Engineer: The starting design is a nanobody against a putative quinol monooxygenase from Sediminibacterium.

The target sequence is MSQYALNTRFSAHPDKGDELLSLLMKANNIVSAAKGCRLYLISHEAEDKDVFWVNELWDTREDHAISLALDGSKELMVEAAHILAHEPKQVVLTPVGGKGAEG

The nanobody starts as QVQLVESGGRLVQTGGSLRLSCAASGDLSNIIALGWFRQAPGKEREFVAAIGRESGRTYYADSVAGRFTISRDNAKNTVALQMNSLKPEDTAIYYCAAISLRSIKDFREYWGQGTQVTVSS

Backbone model:
């Protein structure tokens, strides 16, 4: 099975970037315990501390989907509703090579 | 629609074993994993175990790791949970679950009606 990647852009309400970071670090704790998570990189935009990107790399799509069902994931989504200015923008990707990719 | 039917829940003694079974039917085209959740009285429903439909990779909550084993039969679209070394804290309604993911916005969990497991002291 090929690897599975996601890039997600999260926009916090003005001046709620620290709260968004705290939320994303909680998500990181959940996925770090999950099988198949190879990367969960949290960055804010260089010129906007209220906008974050998360770059994820997973061994399989199934591993990622199961991580969404783990305990704590739904609570984070509820907290996110108060922090995010709008729904996240996400792109699902198939890794095809490069440093950090398998194969 | 996805239909999930659990069976096998009953009363057992501490240290005992029990096997739960679940049959999945309906439109399974977007189901990527099958598994089990449980809910004890007065508590939130919690994840127990899951198995990938394509990969067969298994996942377990820390509280059941080493004691429970999830297995599947893809030809019959069934999933089973073998529960060993049962403890009173394992007492709960156990729900078979199906995990659907078409996109981050279309993540869904489907559950059956549940089967009661009671572990006596």

How does it sit?

Analyst: All structures and binding effects here are computed, not measured. Numbering runs sequentially along each chain, without an antibody scheme. The binder covers the target helix spanning R61 to A69. Its I32, A33, A50, I99, L101 and F107 lie against that helix, while CDR2 hydrogen-bonds to target E62, D63 and K35. At the edges, binder R57, K105 and E109 form salt bridges, and framework F47 meets target L70 and D71.

Engineer: With S103P in CDR3, how would the binder fare against that parent sequence?

Analyst: Likely on par, so the parent stays. Serine has no steady contact, and proline only grazes target R61. Binder I104 loses its packing on target Q90, at no evident cost.

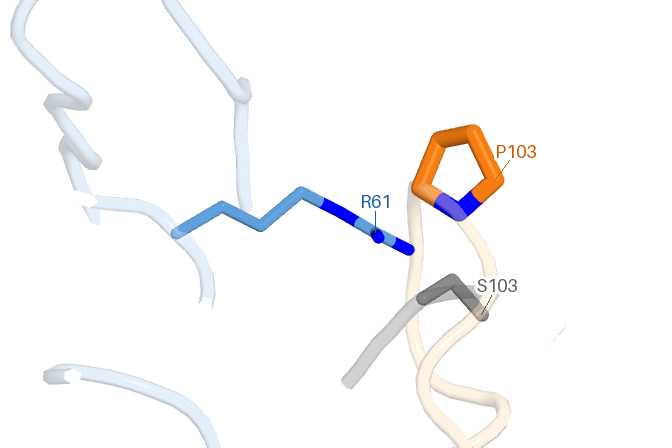
S103P near target R61, with the old side chain gray, the new one orange and target residues blue, as in all close-ups. Each close-up shows one of several predicted models, with close polar atoms joined by dashes; the text follows the consensus of the predictions, so the two can differ.

Engineer: Would it bind better or worse after E54L in CDR2?

Analyst: Neither, the prediction is similar, and the parent stays. Leucine removes a negative charge near target E62, keeps the backbone hydrogen bond to it and rests on target M1. That bond needs no particular side chain, which may explain the tolerance.

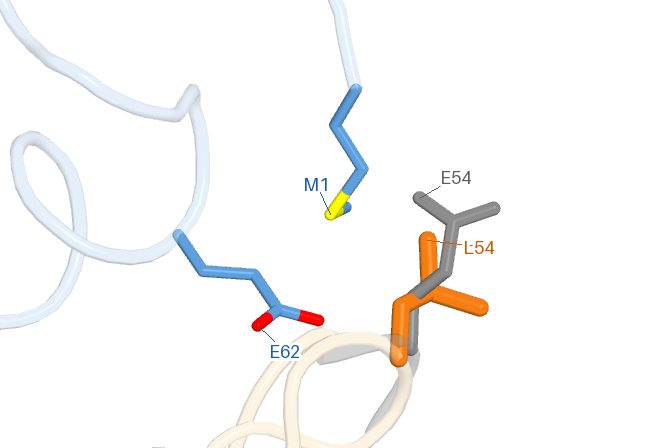
E54L with target M1 and E62.

Engineer: Does I32L/S55G, in CDR1 and CDR2, push affinity up or down?

Analyst: Up, as predicted, and this becomes the parent sequence. Leucine keeps isoleucine's packing on target E62 and A65 and also reaches R61. Glycine gives up serine's side-chain hydrogen bond to E62 but retains the backbone one. Binder R102 gains a backbone bond to target R61, while binder R57 nears the similarly charged target R38. This step cannot divide the credit between the replacements.

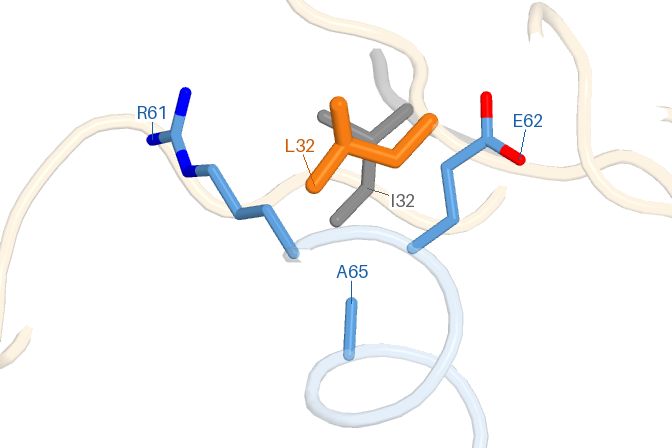
I32L with target R61, E62 and A65.

Engineer: Would L32D/Y59L strengthen the grip?

Analyst: No, the predicted grip is far weaker, with no reliable placement on the target. In the parent, L32 lies against the helix, and CDR2's Y59 covers target A34, K35, D63 and I66, hydrogen-bonding to D63. Aspartate near acidic E62 could be costly, as could losing the tyrosine hydroxyl, but neither is isolated.

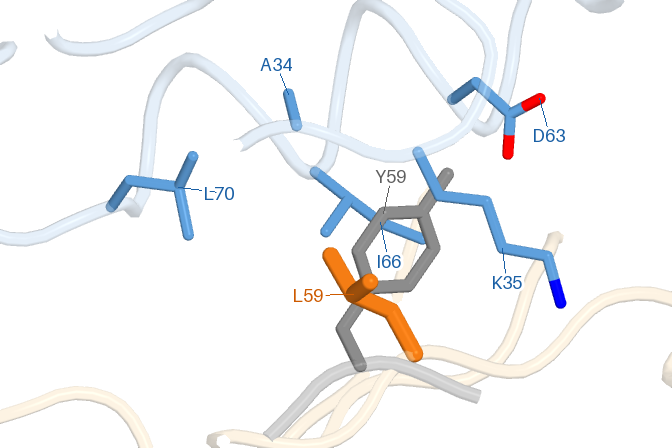
Y59L with target A34, K35, D63, I66 and L70.

Engineer: How would S103P fare in the present parent sequence?

Analyst: Likely worse this time. Serine now brushes target R61, whereas proline makes no lasting contact. Binder I104 again leaves target Q90, and binder R102 loses its newly gained bond to R61. Proline may constrain the loop in a way that matters more once that bond exists.

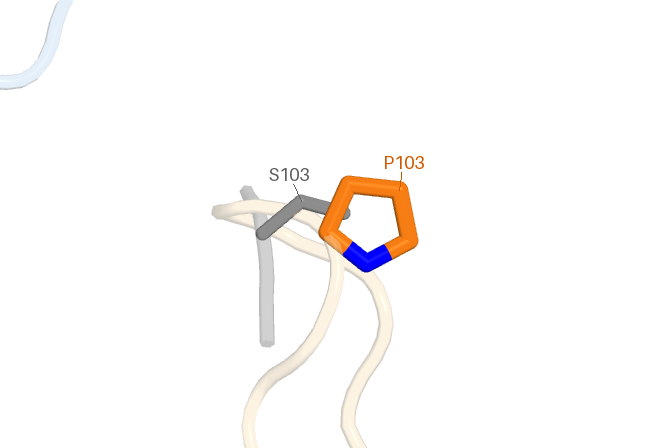
S103P, with no target residue close enough to be drawn.

Engineer: Is binding better or worse after A33M in the binder's CDR1?

Analyst: Far worse, by prediction. Alanine sits against target I66, and methionine reaches E62 as well. However, binder A50 loses I66 and binder G55 loses its bond to E62. Despite new packing by binder F47 and K105, the longer side chain seems to crowd CDR2 out of place.

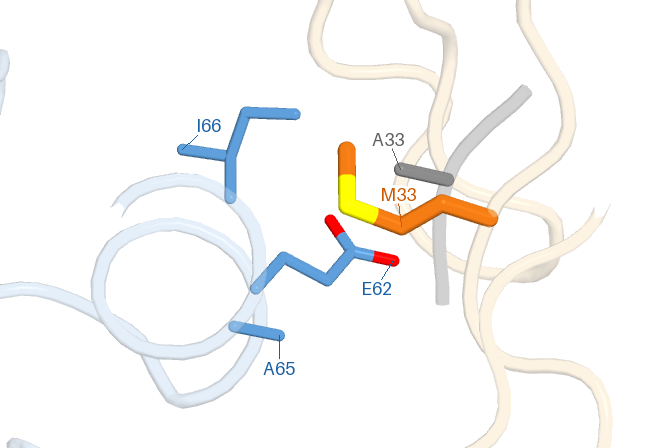
Binder A33M with target E62, A65 and I66.

Engineer: Which way does R57A, in CDR2, move affinity?

Analyst: Down, in the model. Arginine lies along target K35 and D63 and forms salt bridges with target D59 and D63. Alanine hardly reaches D63. Those attractions apparently outweigh any repulsion from target R38.

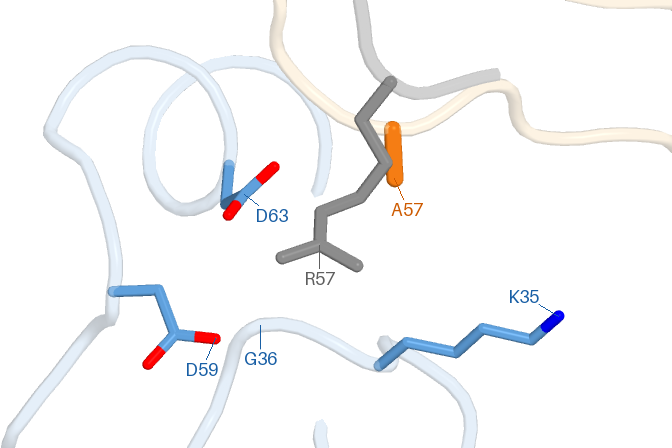
R57A with target K35, G36, D59 and D63.

Engineer: Would T58W, next door, tighten the hold?

Analyst: No, it is predicted to loosen greatly. Both residues make the same backbone hydrogen bond to target K35, so the large ring adds no contact. Meanwhile binder L32 loses target A65 and binder G55 loses its bond to E62, suggesting that the bulk shifts the loops.

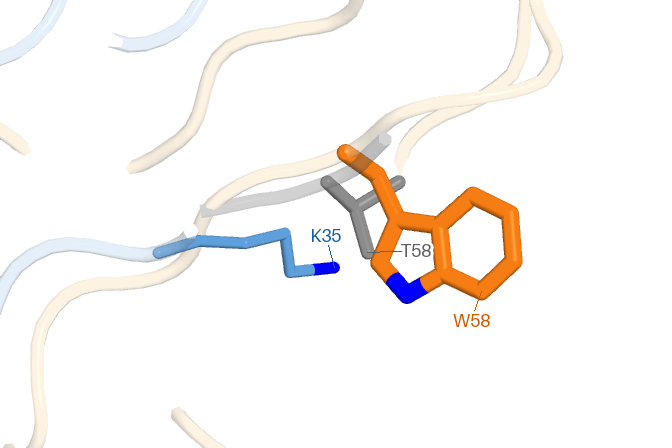
T58W with target K35.

Engineer: How would I104L in CDR3 compare with the parent sequence?

Analyst: Likely level, so it is not kept. Either side chain rests on Q90 and V92 in a target strand, which seems indifferent to the branching. Binder R102's bond to target R61 disappears without a clear penalty.

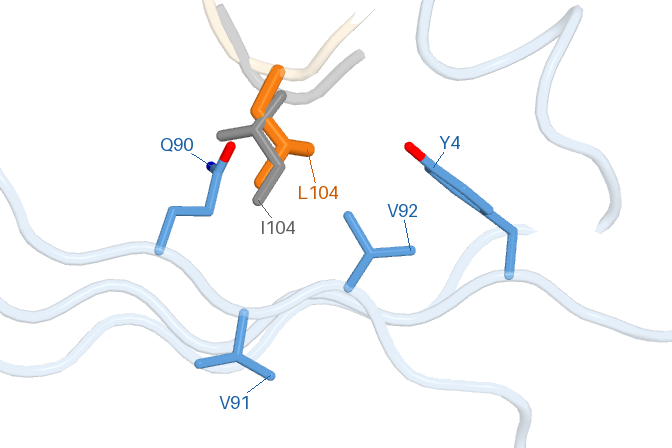
I104L with target Y4, Q90, V91 and V92.

Engineer: Would the binder do better or worse with E109I in CDR3?

Analyst: Better, the prediction says, and it joins the parent sequence. Glutamate's salt bridge with target K74 gives way to isoleucine packing on target A69. An exposed ion pair competes with water, so extending the nonpolar cover over the helix plausibly pays more.

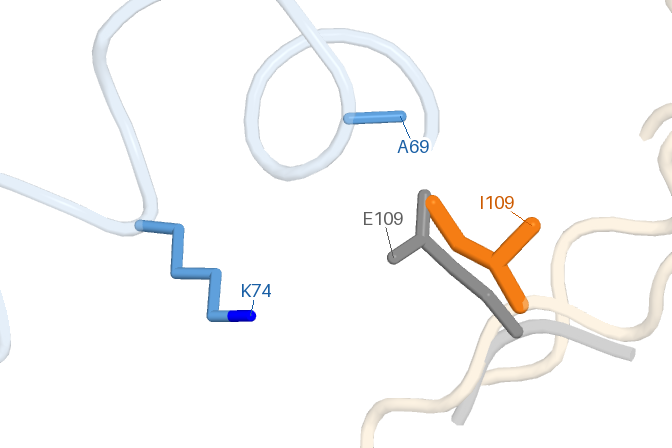
E109I with target A69 and K74.

Engineer: Does binder A33F raise or lower affinity?

Analyst: It lowers predicted affinity sharply. The ring spreads beyond target I66 onto E62 and A65, but binder L32 loses both of those, and framework F37 loses target A69. As with methionine, a larger residue seems to gain contacts by displacing its neighbors.

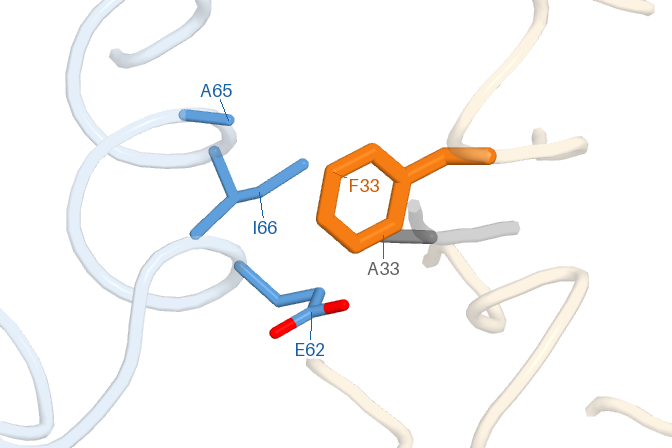
Binder A33F with target E62, A65 and I66.

Engineer: Would L101S in CDR3 strengthen the grip?

Analyst: No, the modelled grip weakens. Serine keeps the backbone bond to target R61 but loses leucine's packing on A65, and binder L32 slips off target E62. A small polar residue probably leaves this nonpolar patch poorly covered.

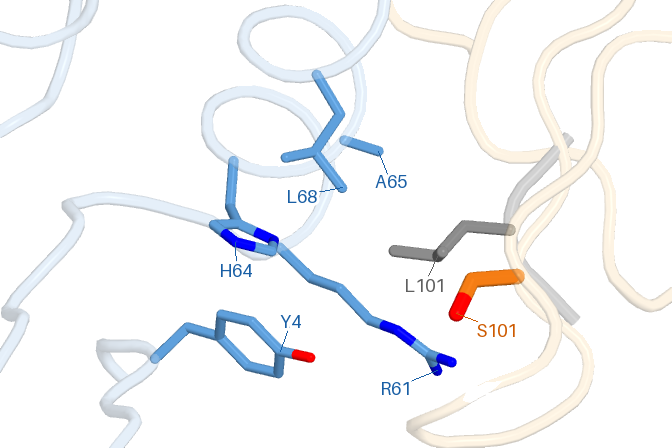
L101S with target Y4, R61, H64, A65 and L68.

Engineer: How would a binder carrying E54R fare?

Analyst: Likely far worse, with no dependable pose. Glutamate touches target M1 and bonds through its backbone to E62. Arginine might seem a natural partner for E62, and leucine showed that the negative charge is dispensable, so the contacts do not explain this result.

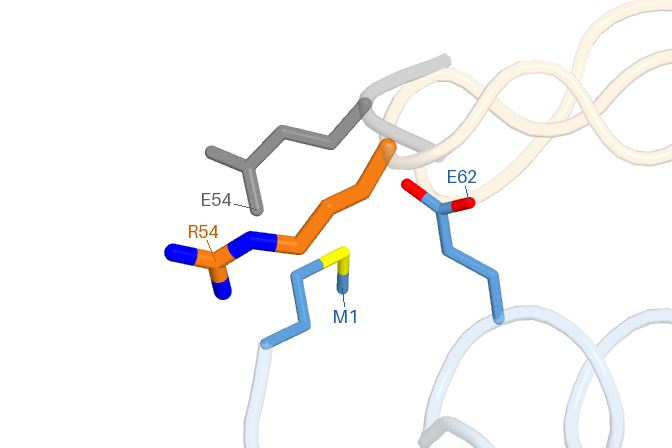
E54R, laid onto the earlier design's pose, with target M1 and E62.

Engineer: Better or worse after F107I in CDR3?

Analyst: Far worse is the prediction, and the binder finds no convincing position. Phenylalanine covers target L68 and A69. Isoleucine is also hydrophobic, but presumably lacks the reach and flat surface to stand in for the ring.

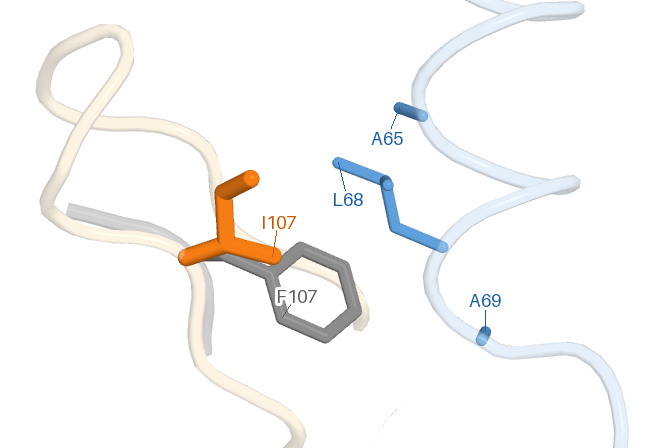
F107I with target A65, L68 and A69.

Engineer: Does L32V send affinity up or down?

Analyst: Down, as computed. Leucine spans target R61, E62 and A65, while valine reaches only A65. Binder L101 picks up packing on R61, but binder Y59 loses a bond to the backbone of target K35. Valine looks too short here.

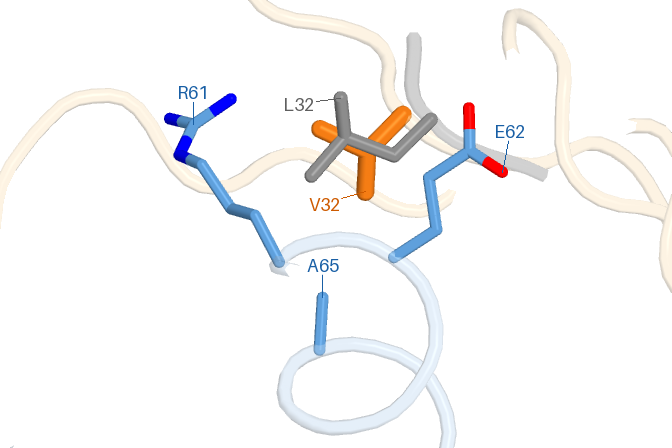
L32V with target R61, E62 and A65.

Engineer: Would Y59Q give a firmer hold?

Analyst: Yes, predicted binding strengthens, and the replacement is carried forward. Tyrosine packs broadly and hydrogen-bonds to target D63 and the K35 backbone. Glutamine gives up much of that, but keeps I66 and bonds to the backbone of target A33 as well as K35. Its amide seems well matched to those main-chain groups.

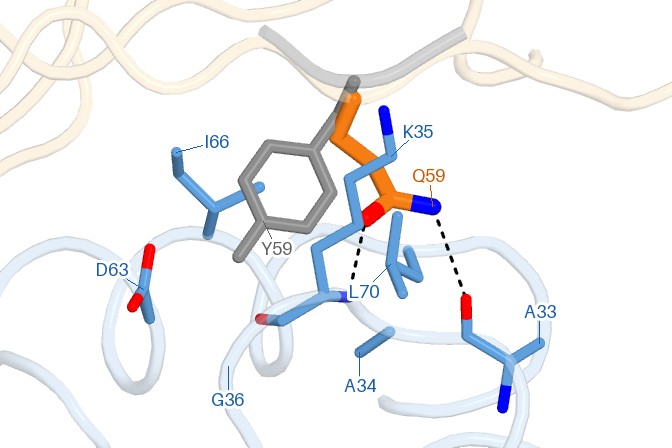
Y59Q with target A33, A34, K35, G36, D63, I66 and L70.

Engineer: How would I51Y/L101I, in CDR2 and CDR3, compare with this parent sequence?

Analyst: Likely far worse. I51 skims target I66, while tyrosine has no stable contact. Isoleucine at 101 preserves leucine's bond to target R61 and its packing on A65 and L68. Binder Q59 gains packing on target K35 but loses its bond to target A33. Tyrosine might disturb CDR2, though either replacement could be responsible.

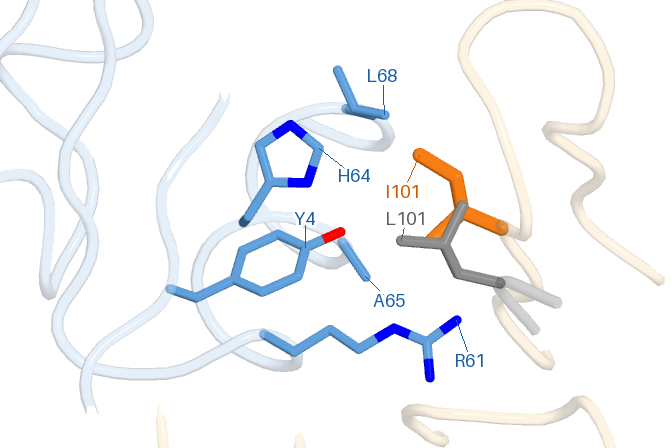
L101I with target Y4, R61, H64, A65 and L68.

Engineer: Would it bind better or worse after Q59R?

Analyst: Far worse, according to the model. Arginine still rests on target I66 but loses glutamine's bonds to the backbone of target A33 and K35, and binder R57 comes away from K35. A long, positive side chain probably fits badly beside that lysine.

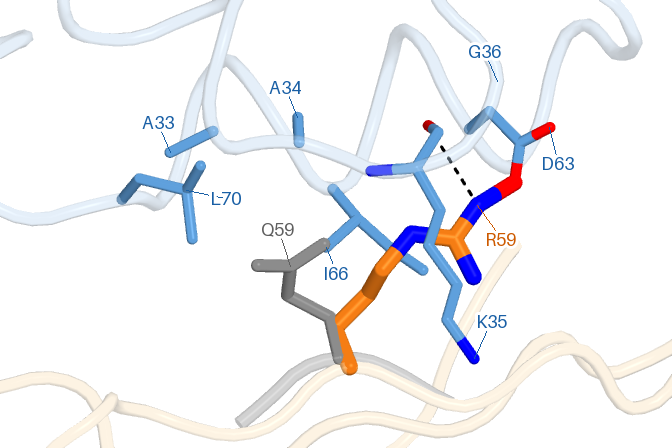
Q59R with target A33, A34, K35, G36, D63, I66 and L70.

Engineer: Which design is best overall?

Analyst: The one carrying I32L/S55G/Y59Q/E109I. It is predicted to bind far better than the start, with a confidently modelled interface.

Its sequence is QVQLVESGGRLVQTGGSLRLSCAASGDLSNILALGWFRQAPGKEREFVAAIGREGGRTQYADSVAGRFTISRDNAKNTVALQMNSLKPEDTAIYYCAAISLRSIKDFRIYWGQGTQVTVSS

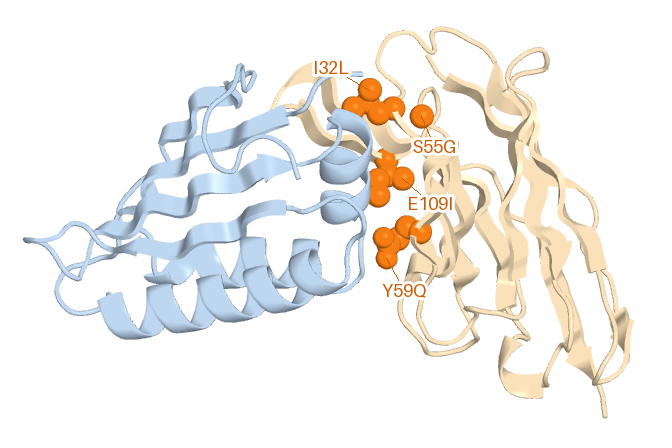
The whole final complex, with the target pale blue, the binder pale orange and side chains that differ from the start as orange spheres.

Engineer: What does this target want from a binder?

Analyst: The predictions favor close nonpolar cover over target A65, I66, L68 and A69. On the binder, that means leucine at 32 and 101, a small alanine at 33, phenylalanine at 107 and isoleucine at 109. Beside that patch, they favor arginine at 57 for target D59 and D63, glutamine at 59 for the backbone of target A33 and K35, and a CDR2 backbone that stays bonded to target E62. Binder positions 54 and 104 tolerate leucine without gain.

They argue against bulk at binder 33 or 58, arginine at 54 or 59, proline at 103, and smaller side chains at 32, 57, 101 or 107. A replacement that adds contacts can still lose if it unsettles those around it.